# Side-chain changes in a nanobody against a bacterial cytoplasmic protein

Target, a bacterial cytoplasmic protein: MSRTLREQLAVQVVIKEIQEAYRQRKLIKTGDCIDDMLRDSLFEADVEKVILNATSIEKVMPATSSRASSPKNTHYVIPGESTKCIKIFCKVCSNYHPETGEFMMWRLTSFCISK

Starting nanobody, numbered sequentially along the chain: EVQLVESGGGLVQPGGSLRLSCAASGFTLSSVLAIGWVRRAPGKGEELVARINVSLGFTSYADSVKGRFTISADISKNTAYLQMNSLRVEDTAVYYCARLDLPPGYSGDFFDYWGQGTLVTVSS

Backbone model:
């Protein structure tokens, strides 16, 4: 299996995971995400558009800070636009249980106008 | 040691059914982002036909198999399954079970463990 194929599978899996979490109301917004949306006058329709239209992942960043609940937690930056076609910074995190290592949830950690 | 062992392949007529199994060891199915089934046909590329996030119960399927294939898992046996119904000649391939996860210190790619594959032949 080439590295390029593994990357293609990973992108497919992550995007579909996040979209399914959204559809099942299991994409949990953090307090920071809610603050971002209030500041930038962004609404649920904007989140729906960015998440459900996602086709790529712009950046992947492992969560290595001391505040992370698990070293497996990973941040994914998803490119997208609001319903008014304004560029959005969208960041989603996978969260794992620190003791058992089980996958726990997807969280929407940032949702704001880029720049 | 992480291992994935596929079984259940064989020869079947068009319209028939098979169930593939993927027995996992060295990790629990609920601790990874996904378990997937990838198939490789002669002269063709690789296709992710189904995946499951065991912890959340999320599944997805390639358009080519939707409505015919079902992915599932039995946590108590640490085993994933692919139920293949209404099989067609174009489903002929080697089917691989794969673990899709991100290791600590991620470098931009998933590091996957793959089984050795099980052959499914759909022929009259």
């Amino acid at each position: 299996m080439s590295r390029t194929l593994r990357e293609q599978l990973a992108v497919q899996v992550v995007i579909k995971e996040i979209q399914e979490a959204y559809r099942q109301r299991k994409l949990i917004k953090t307090g920071d995400c809610i603050d971002d949306m209030l500041r930038d006058s962004l609404f649920e329709a904007d989140v729906e558009k960015v998440i459900l239209n996602a086709t790529s992942i712009e950046k992947v960043m492992p969560a290595t800070s001391s505040r992370a609940s698990s070293p497996k937690n990973t941040h994914y930056v998803i490119p997208g636009e609001s319903t008014k076609c304004i560029k959005i910074f969208c960041k989603v995190c996978s969260n794992y249980h620190p003791e058992t290592g089980e996958f726990m949830m997807w969280r929407l950690t940032s949702f704001c106008i880029s720049k | 040691e992480v291992q994935l062992v596929e079984s259940g392949g064989g020869l079947v007529q068009p319209g028939g059914s098979l169930r593939l199994s993927c027995a996992a060891s060295g990790f629990t199915l609920s601790s990874v982002l996904a378990i997937g089934w990838v198939r490789r046909a002669p002269g063709k590329g690789e296709e992710l036909v189904a995946r499951i996030n065991v912890s959340l119960g999320f599944t997805s399927y390639a358009d080519s198999v939707k409505g015919r294939f079902t992915i599932s898992a039995d946590i108590s046996k640490n085993t994933a399954y692919l139920q293949m119904n209404s099989l067609r000649v174009e489903d002929t391939a080697v089917y691989y079970c794969a673990r899709l996860d991100l290791p600590p210190g991620y470098s931009g790619d998933f590091f996957d463990y793959w089984g050795q594959g099980t052959l499914v032949t759909v022929s009259s």

All structures and effects here come from a model's predictions of the interface, and none was measured.

## Phe58Leu

Predicted affinity fell with Phe58Leu in CDR2. The phenylalanine had lain against the target's Glu20, Ala21, Gln24 and Lys26. Leucine kept the helix contacts but lost Lys26 in the loop beyond, suggesting that a broad ring covered this patch better.

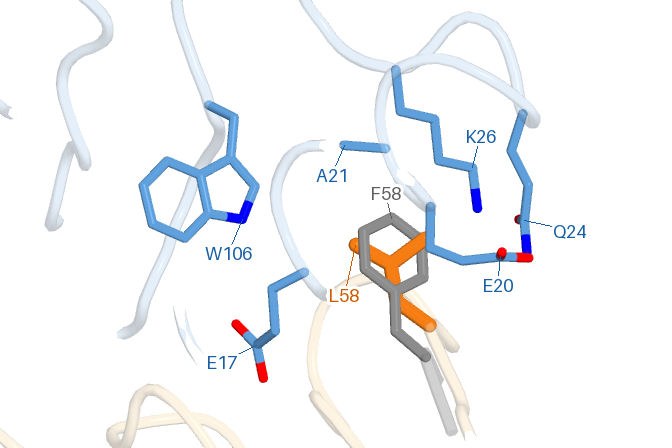
Phe58Leu near target Glu20, Ala21, Gln24 and Lys26, with the old side chain gray, the new one orange and target residues blue. In every panel, a dashed line is a polar contact in that particular model; some don't hold up in repeat predictions, and the text doesn't count them.

## Ala34Trp

Ala34Trp in CDR1 lowered predicted affinity sharply. Alanine had only grazed target Val13, and with tryptophan the binder could not be placed reliably. There was probably too little room for an indole beside the helix.

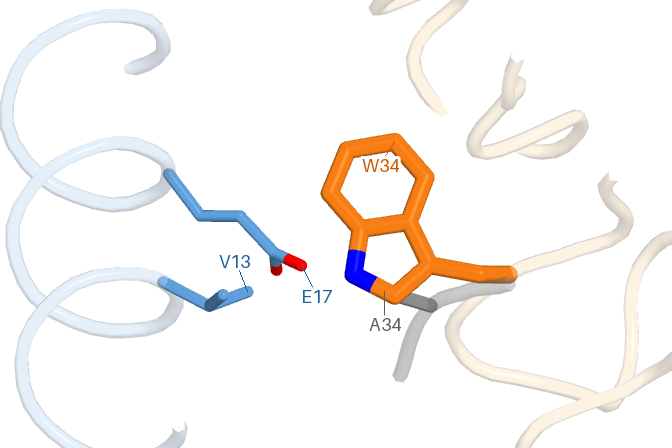
Ala34Trp beside target Val13 and Glu17.

## Leu56Asp

A large decrease in predicted affinity followed Leu56Asp in CDR2. Leucine had rested on target Phe103, and the variant gave no dependable complex. A carboxylate is costly to strip of water and likely made a poor partner for that ring.

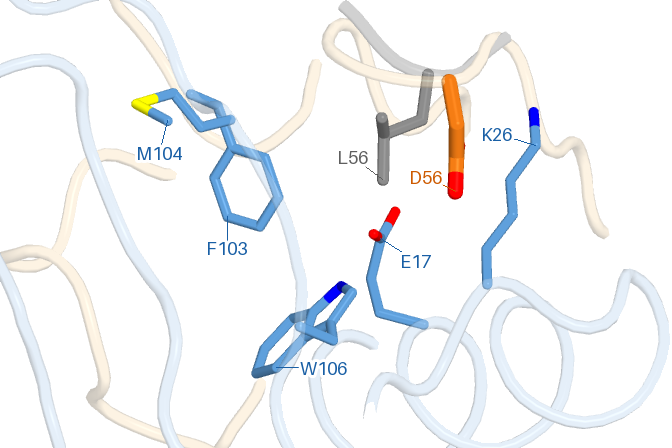
Leu56Asp overlaid on the earlier pose, near target Lys26, Phe103 and Met104.

## Leu33Val and Ser55Gln

Combining Leu33Val in CDR1 with Ser55Gln in CDR2 decreased predicted affinity. Valine retained leucine's contacts with target Glu17 and Trp106 and added Phe103. Glutamine still touched target Phe103 but lacked serine's hydrogen bond to its backbone. That loss may have mattered, though neither change was tested alone.

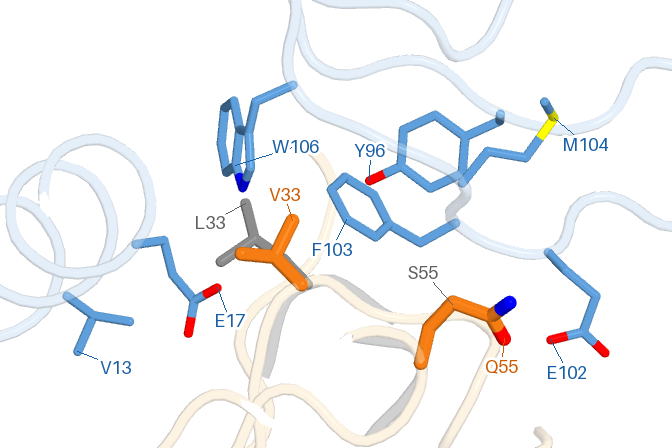
Leu33Val and Ser55Gln with target Glu17, Phe103 and Trp106.

## Phe58Arg

With Phe58Arg, predicted affinity fell steeply. Nearby target Glu20 might seem to invite a positive charge, yet no trustworthy arrangement emerged. As with leucine, the likely cost was losing the ring that spanned the target from Glu20 to Lys26.

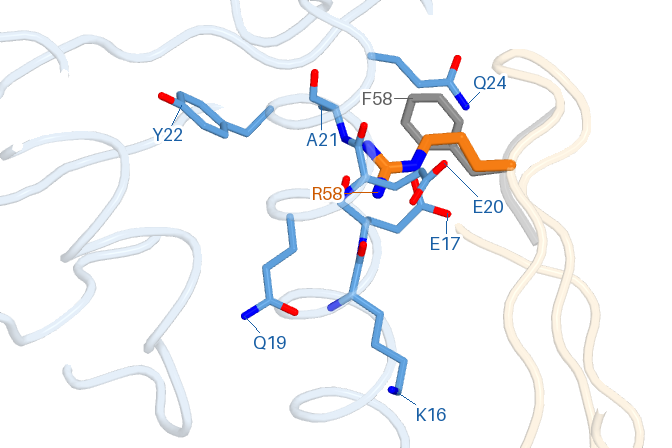
Phe58Arg overlaid on the earlier pose, near target Glu20, Ala21 and Gln24.

## Asn53Val and Phe110Leu

Asn53Val in CDR2 and Phe110Leu in CDR3 together reduced predicted affinity greatly. Asparagine had hydrogen-bonded to target Glu17, which a valine side chain cannot do, and phenylalanine had leaned on target Ala10. The variant's placement was uncertain, and either change could have been responsible.

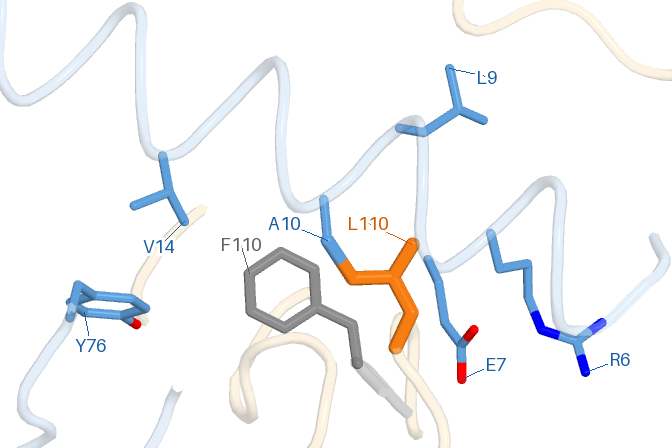
Phe110Leu near target Leu9, Ala10 and Val14.

## Asn53Phe and Asp109Tyr

Predicted affinity dropped heavily when Asn53Phe was paired with Asp109Tyr in CDR3. Tyrosine removed a negative charge close to target Glu7, which might have helped, but phenylalanine put bulk in place of the hydrogen-bond donor to target Glu17. No reliable complex formed in the model, and the two effects could not be separated.

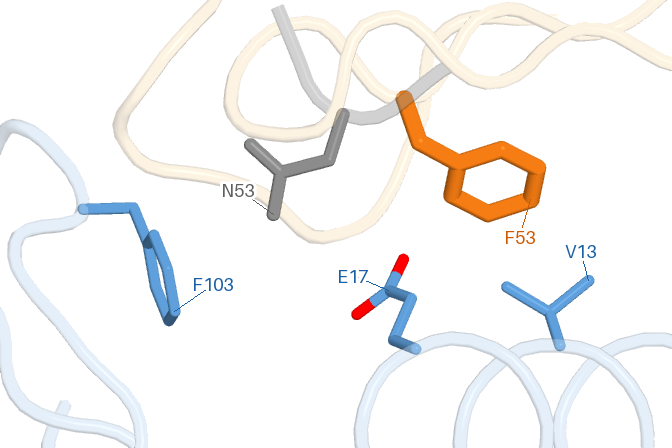
Asn53Phe near target Val13, Glu17 and Phe103.

## Ser30Asp

Ser30Asp in CDR1 brought a large fall in predicted affinity. Serine had made a main-chain hydrogen bond with the backbone of target Phe103, which aspartate could in principle keep. Repulsion from neighboring target Glu102 is plausible, but the variant's structure was too uncertain to show it.

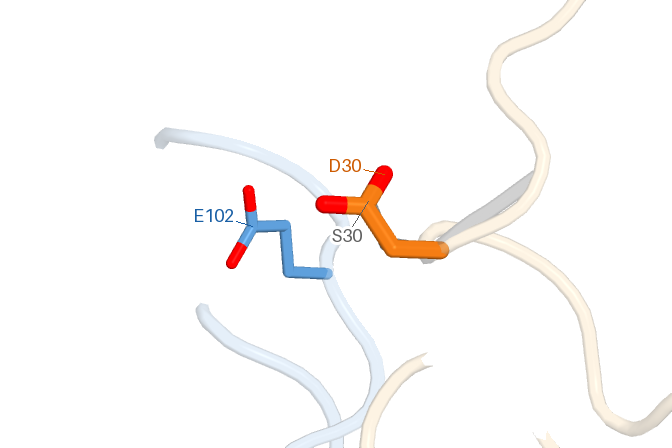
Ser30Asp overlaid on the earlier pose, beside target Glu102.

## Leu33Asp

Predicted affinity decreased sharply with Leu33Asp. Leucine had nestled against target Glu17 and Trp106, so the change probably traded nonpolar packing for an acid facing another acid. The model found no convincing fit.

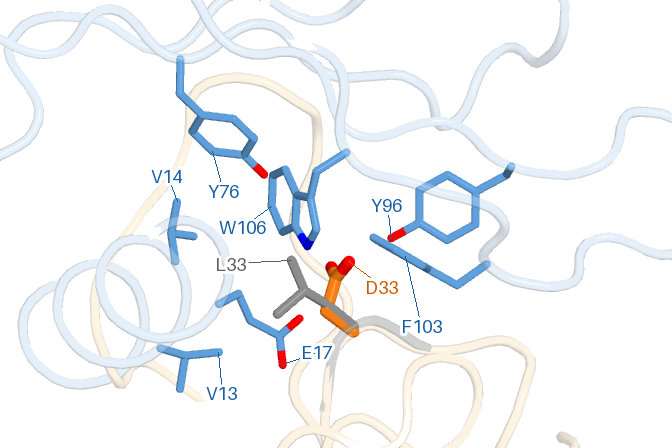
Leu33Asp overlaid on the earlier pose, near target Glu17, Phe103 and Trp106.

## Leu56Phe

Leu56Phe lowered predicted affinity. The ring kept the contact with target Phe103 and also reached Lys26, Met104 and Met105. Elsewhere, however, binder Arg51 lost its packing and hydrogen bond with target Lys16, and binder Glu46 lost target Leu5. The larger side chain may have gained local contacts by nudging the rest of the binder out of position.

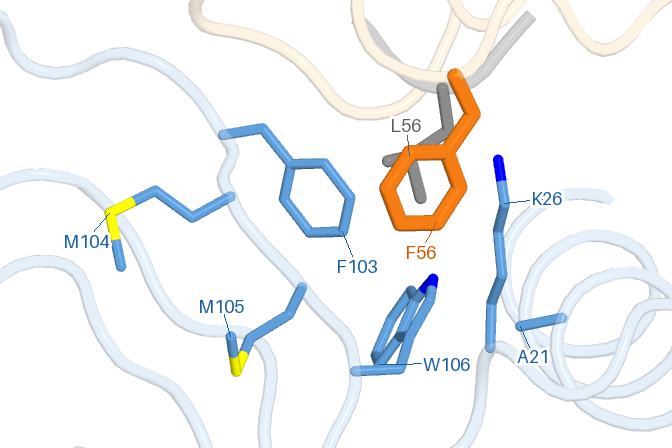
Leu56Phe among target Lys26, Phe103, Met104 and Met105.

## Leu33Ser

With Leu33Ser, predicted affinity fell a long way, and the binder's position became doubtful. Serine is neutral, so charge alone could not explain both this result and that of aspartate. Position 33 appeared to need nonpolar bulk against target Trp106 and Glu17.

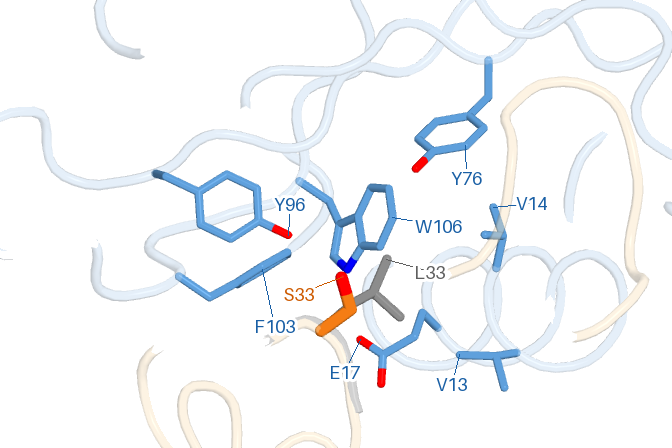
Leu33Ser overlaid on the earlier pose, near target Glu17, Phe103 and Trp106.

## Leu102Val

Predicted affinity rose with Leu102Val in CDR3, and this variant replaced the start as the working design. Leucine had pressed on target Thr74 and Tyr76, whereas valine only brushed them and Lys72.

Meanwhile, binder Phe111 gained target Leu9 and Ala10, although binder Val38 lost Leu9. Binder Arg51 gained target Val13 and gave up its hydrogen bond to the Lys16 backbone, but that exchange had also appeared in variants with lower predicted affinity. More likely, the shorter side chain let CDR3 settle against the helix.

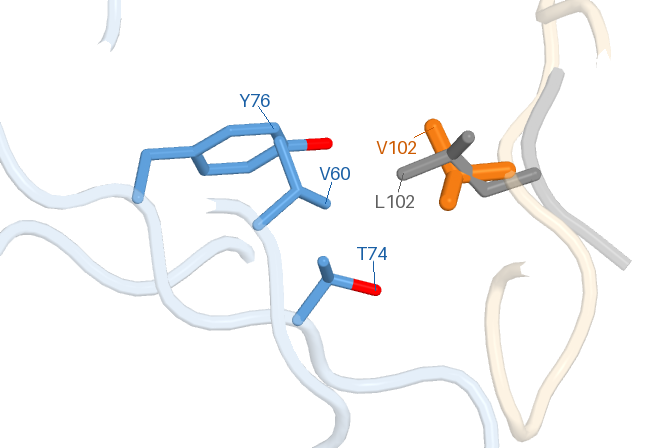
Leu102Val beside target Val60, Thr74 and Tyr76.

## Leu56Phe and Phe58Arg

Adding Leu56Phe and Phe58Arg to the new working design caused a steep decrease in predicted affinity. The original residues had covered target Phe103 and the patch from Glu17 to Lys26, and no credible complex remained without them. Each change had been unfavorable alone, and pairing them offered no rescue.

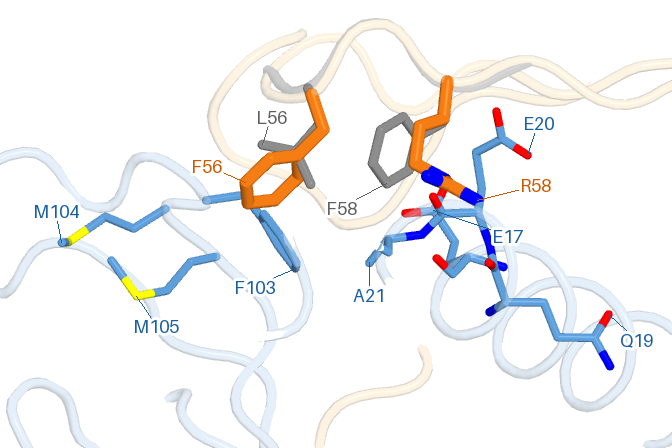
Leu56Phe and Phe58Arg overlaid on the earlier pose, near target Glu20, Ala21 and Phe103.

## Leu100Asn

Leu100Asn in CDR3 greatly decreased predicted affinity. Leucine had sat against target Ala10 and Val13, while asparagine instead hydrogen-bonded to the Ala10 backbone. The new bond apparently did not repay the loss of hydrophobic burial.

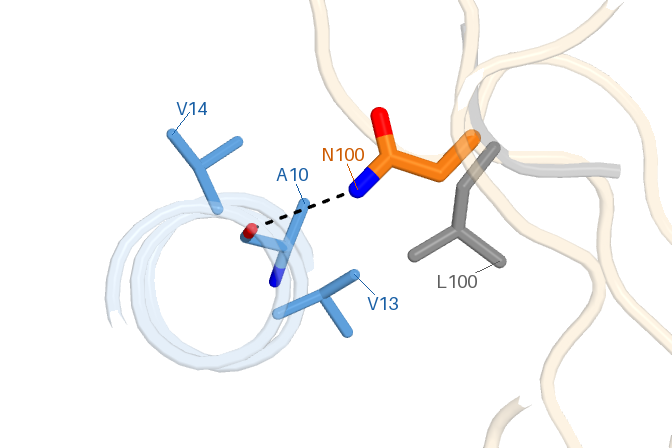
Leu100Asn with target Ala10, Val13 and Val14.

## Leu100Arg

Predicted affinity also fell sharply with Leu100Arg, which left the binding geometry unresolved. A long, charged side chain presumably suited target Ala10 and Val13 poorly, in keeping with the result for asparagine.

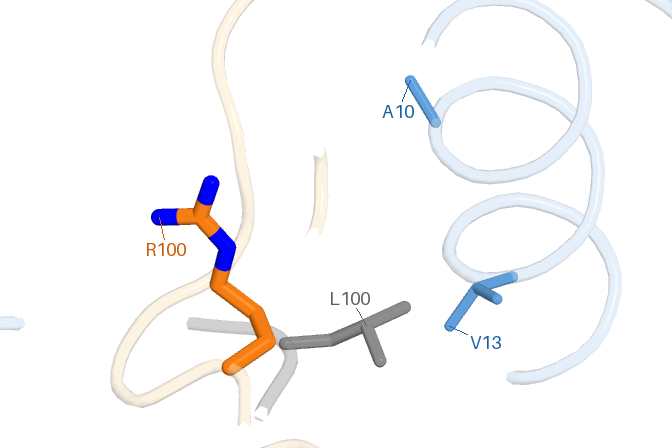
Leu100Arg beside target Ala10 and Val13.

## Asp109Pro

Asp109Pro increased predicted affinity and joined Leu102Val in the working design. Aspartate had made only glancing contact with target Arg6 and Glu7. Proline fitted against target Ala10, Val14 and Tyr76, although binder Phe110 lost Ala10. The gain could reflect this nonpolar packing, removal of an acid near target Glu7, or a stiffer CDR3.

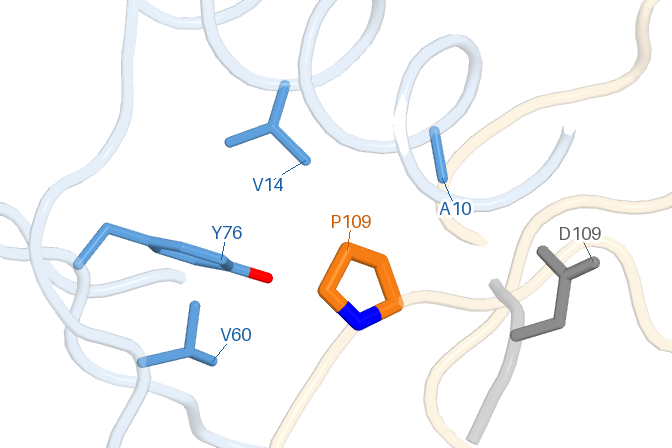
Asp109Pro near target Ala10, Val14 and Tyr76, with the previous binder overlaid on the new pose.

## Val54Pro and Ser107Gly

With Val54Pro in CDR2 and Ser107Gly in CDR3, predicted affinity rose, and both changes entered the working design. Position 54 had no consistent target contact before or after. Serine had skimmed target Val60, Met61 and Pro62, and glycine stayed lightly against Val60 and Pro62. Farther away, binder Glu46 gained a hydrogen bond to the backbone of target Met1.

The local contacts did not explain the rise. Proline and glycine both alter backbone preferences, so either might have helped through loop shape.

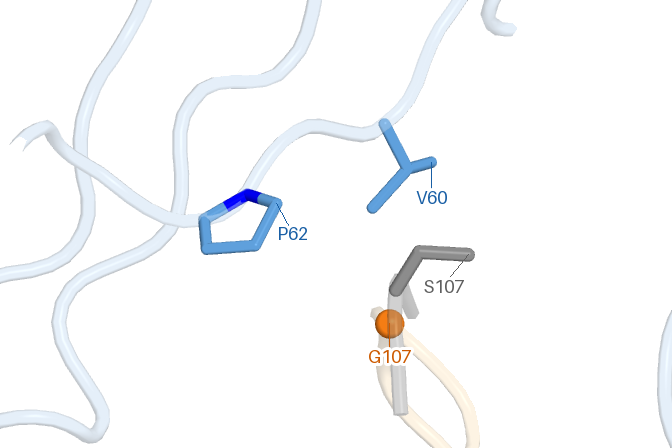
Ser107Gly near target Val60 and Pro62.

## Gly107Leu

Gly107Leu left predicted affinity essentially unchanged, so the working design kept glycine. Leucine made firmer contact with target Pro62, but binder Pro109 lost target Val14, and the two effects may have cancelled.

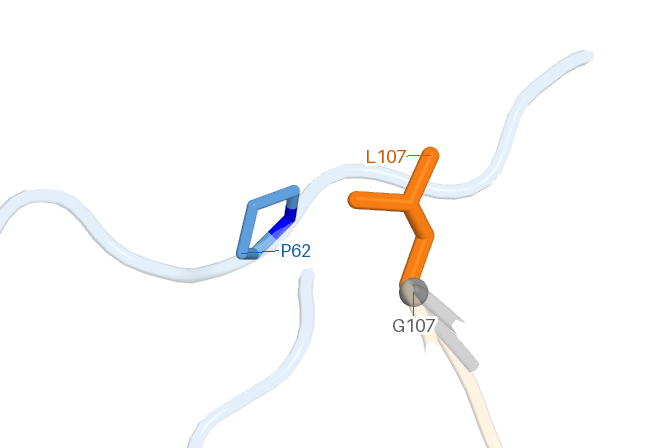
Gly107Leu beside target Pro62.

## The final design and what the predictions favor

The best design carried Val54Pro, Leu102Val, Ser107Gly and Asp109Pro. Its interface was modelled with confidence, and its predicted affinity was far above that of the start.

Final nanobody: EVQLVESGGGLVQPGGSLRLSCAASGFTLSSVLAIGWVRRAPGKGEELVARINPSLGFTSYADSVKGRFTISADISKNTAYLQMNSLRVEDTAVYYCARLDVPPGYGGPFFDYWGQGTLVTVSS

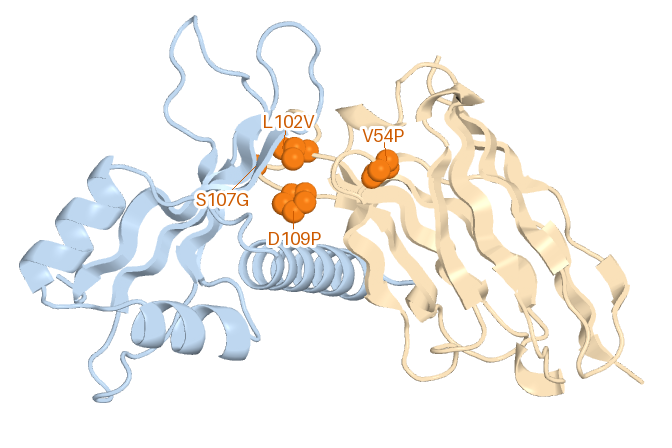
The whole final complex, with the target pale blue, the binder pale orange and side chains that differ from the start as orange spheres.

Along the target helix from Leu9 to Val14, the predictions favor nonpolar binder residues: Leu100, Pro109 and Phe111. They also favor leucine at binder position 33 against target Trp106, leucine at 56 against target Phe103, and phenylalanine at 58 across the helix and adjoining loop.

The favored design keeps polar anchors around this packing. Binder Arg51 and Asn53 engage target Glu17, binder Ser31 and Asp101 engage target Lys72, and binder Ser30 and Ser55 hydrogen-bond to the backbone of target Phe103. Of these anchors, only Ser30 was changed on its own, so the others' importance is less certain.

On the binder, the predictions argue against polar or charged side chains at 33 and 100, aspartate at 30 or 56, and arginine at 58. Added bulk is no sure gain either: they prefer alanine to tryptophan at 34, leucine to phenylalanine at 56, and valine to leucine at 102.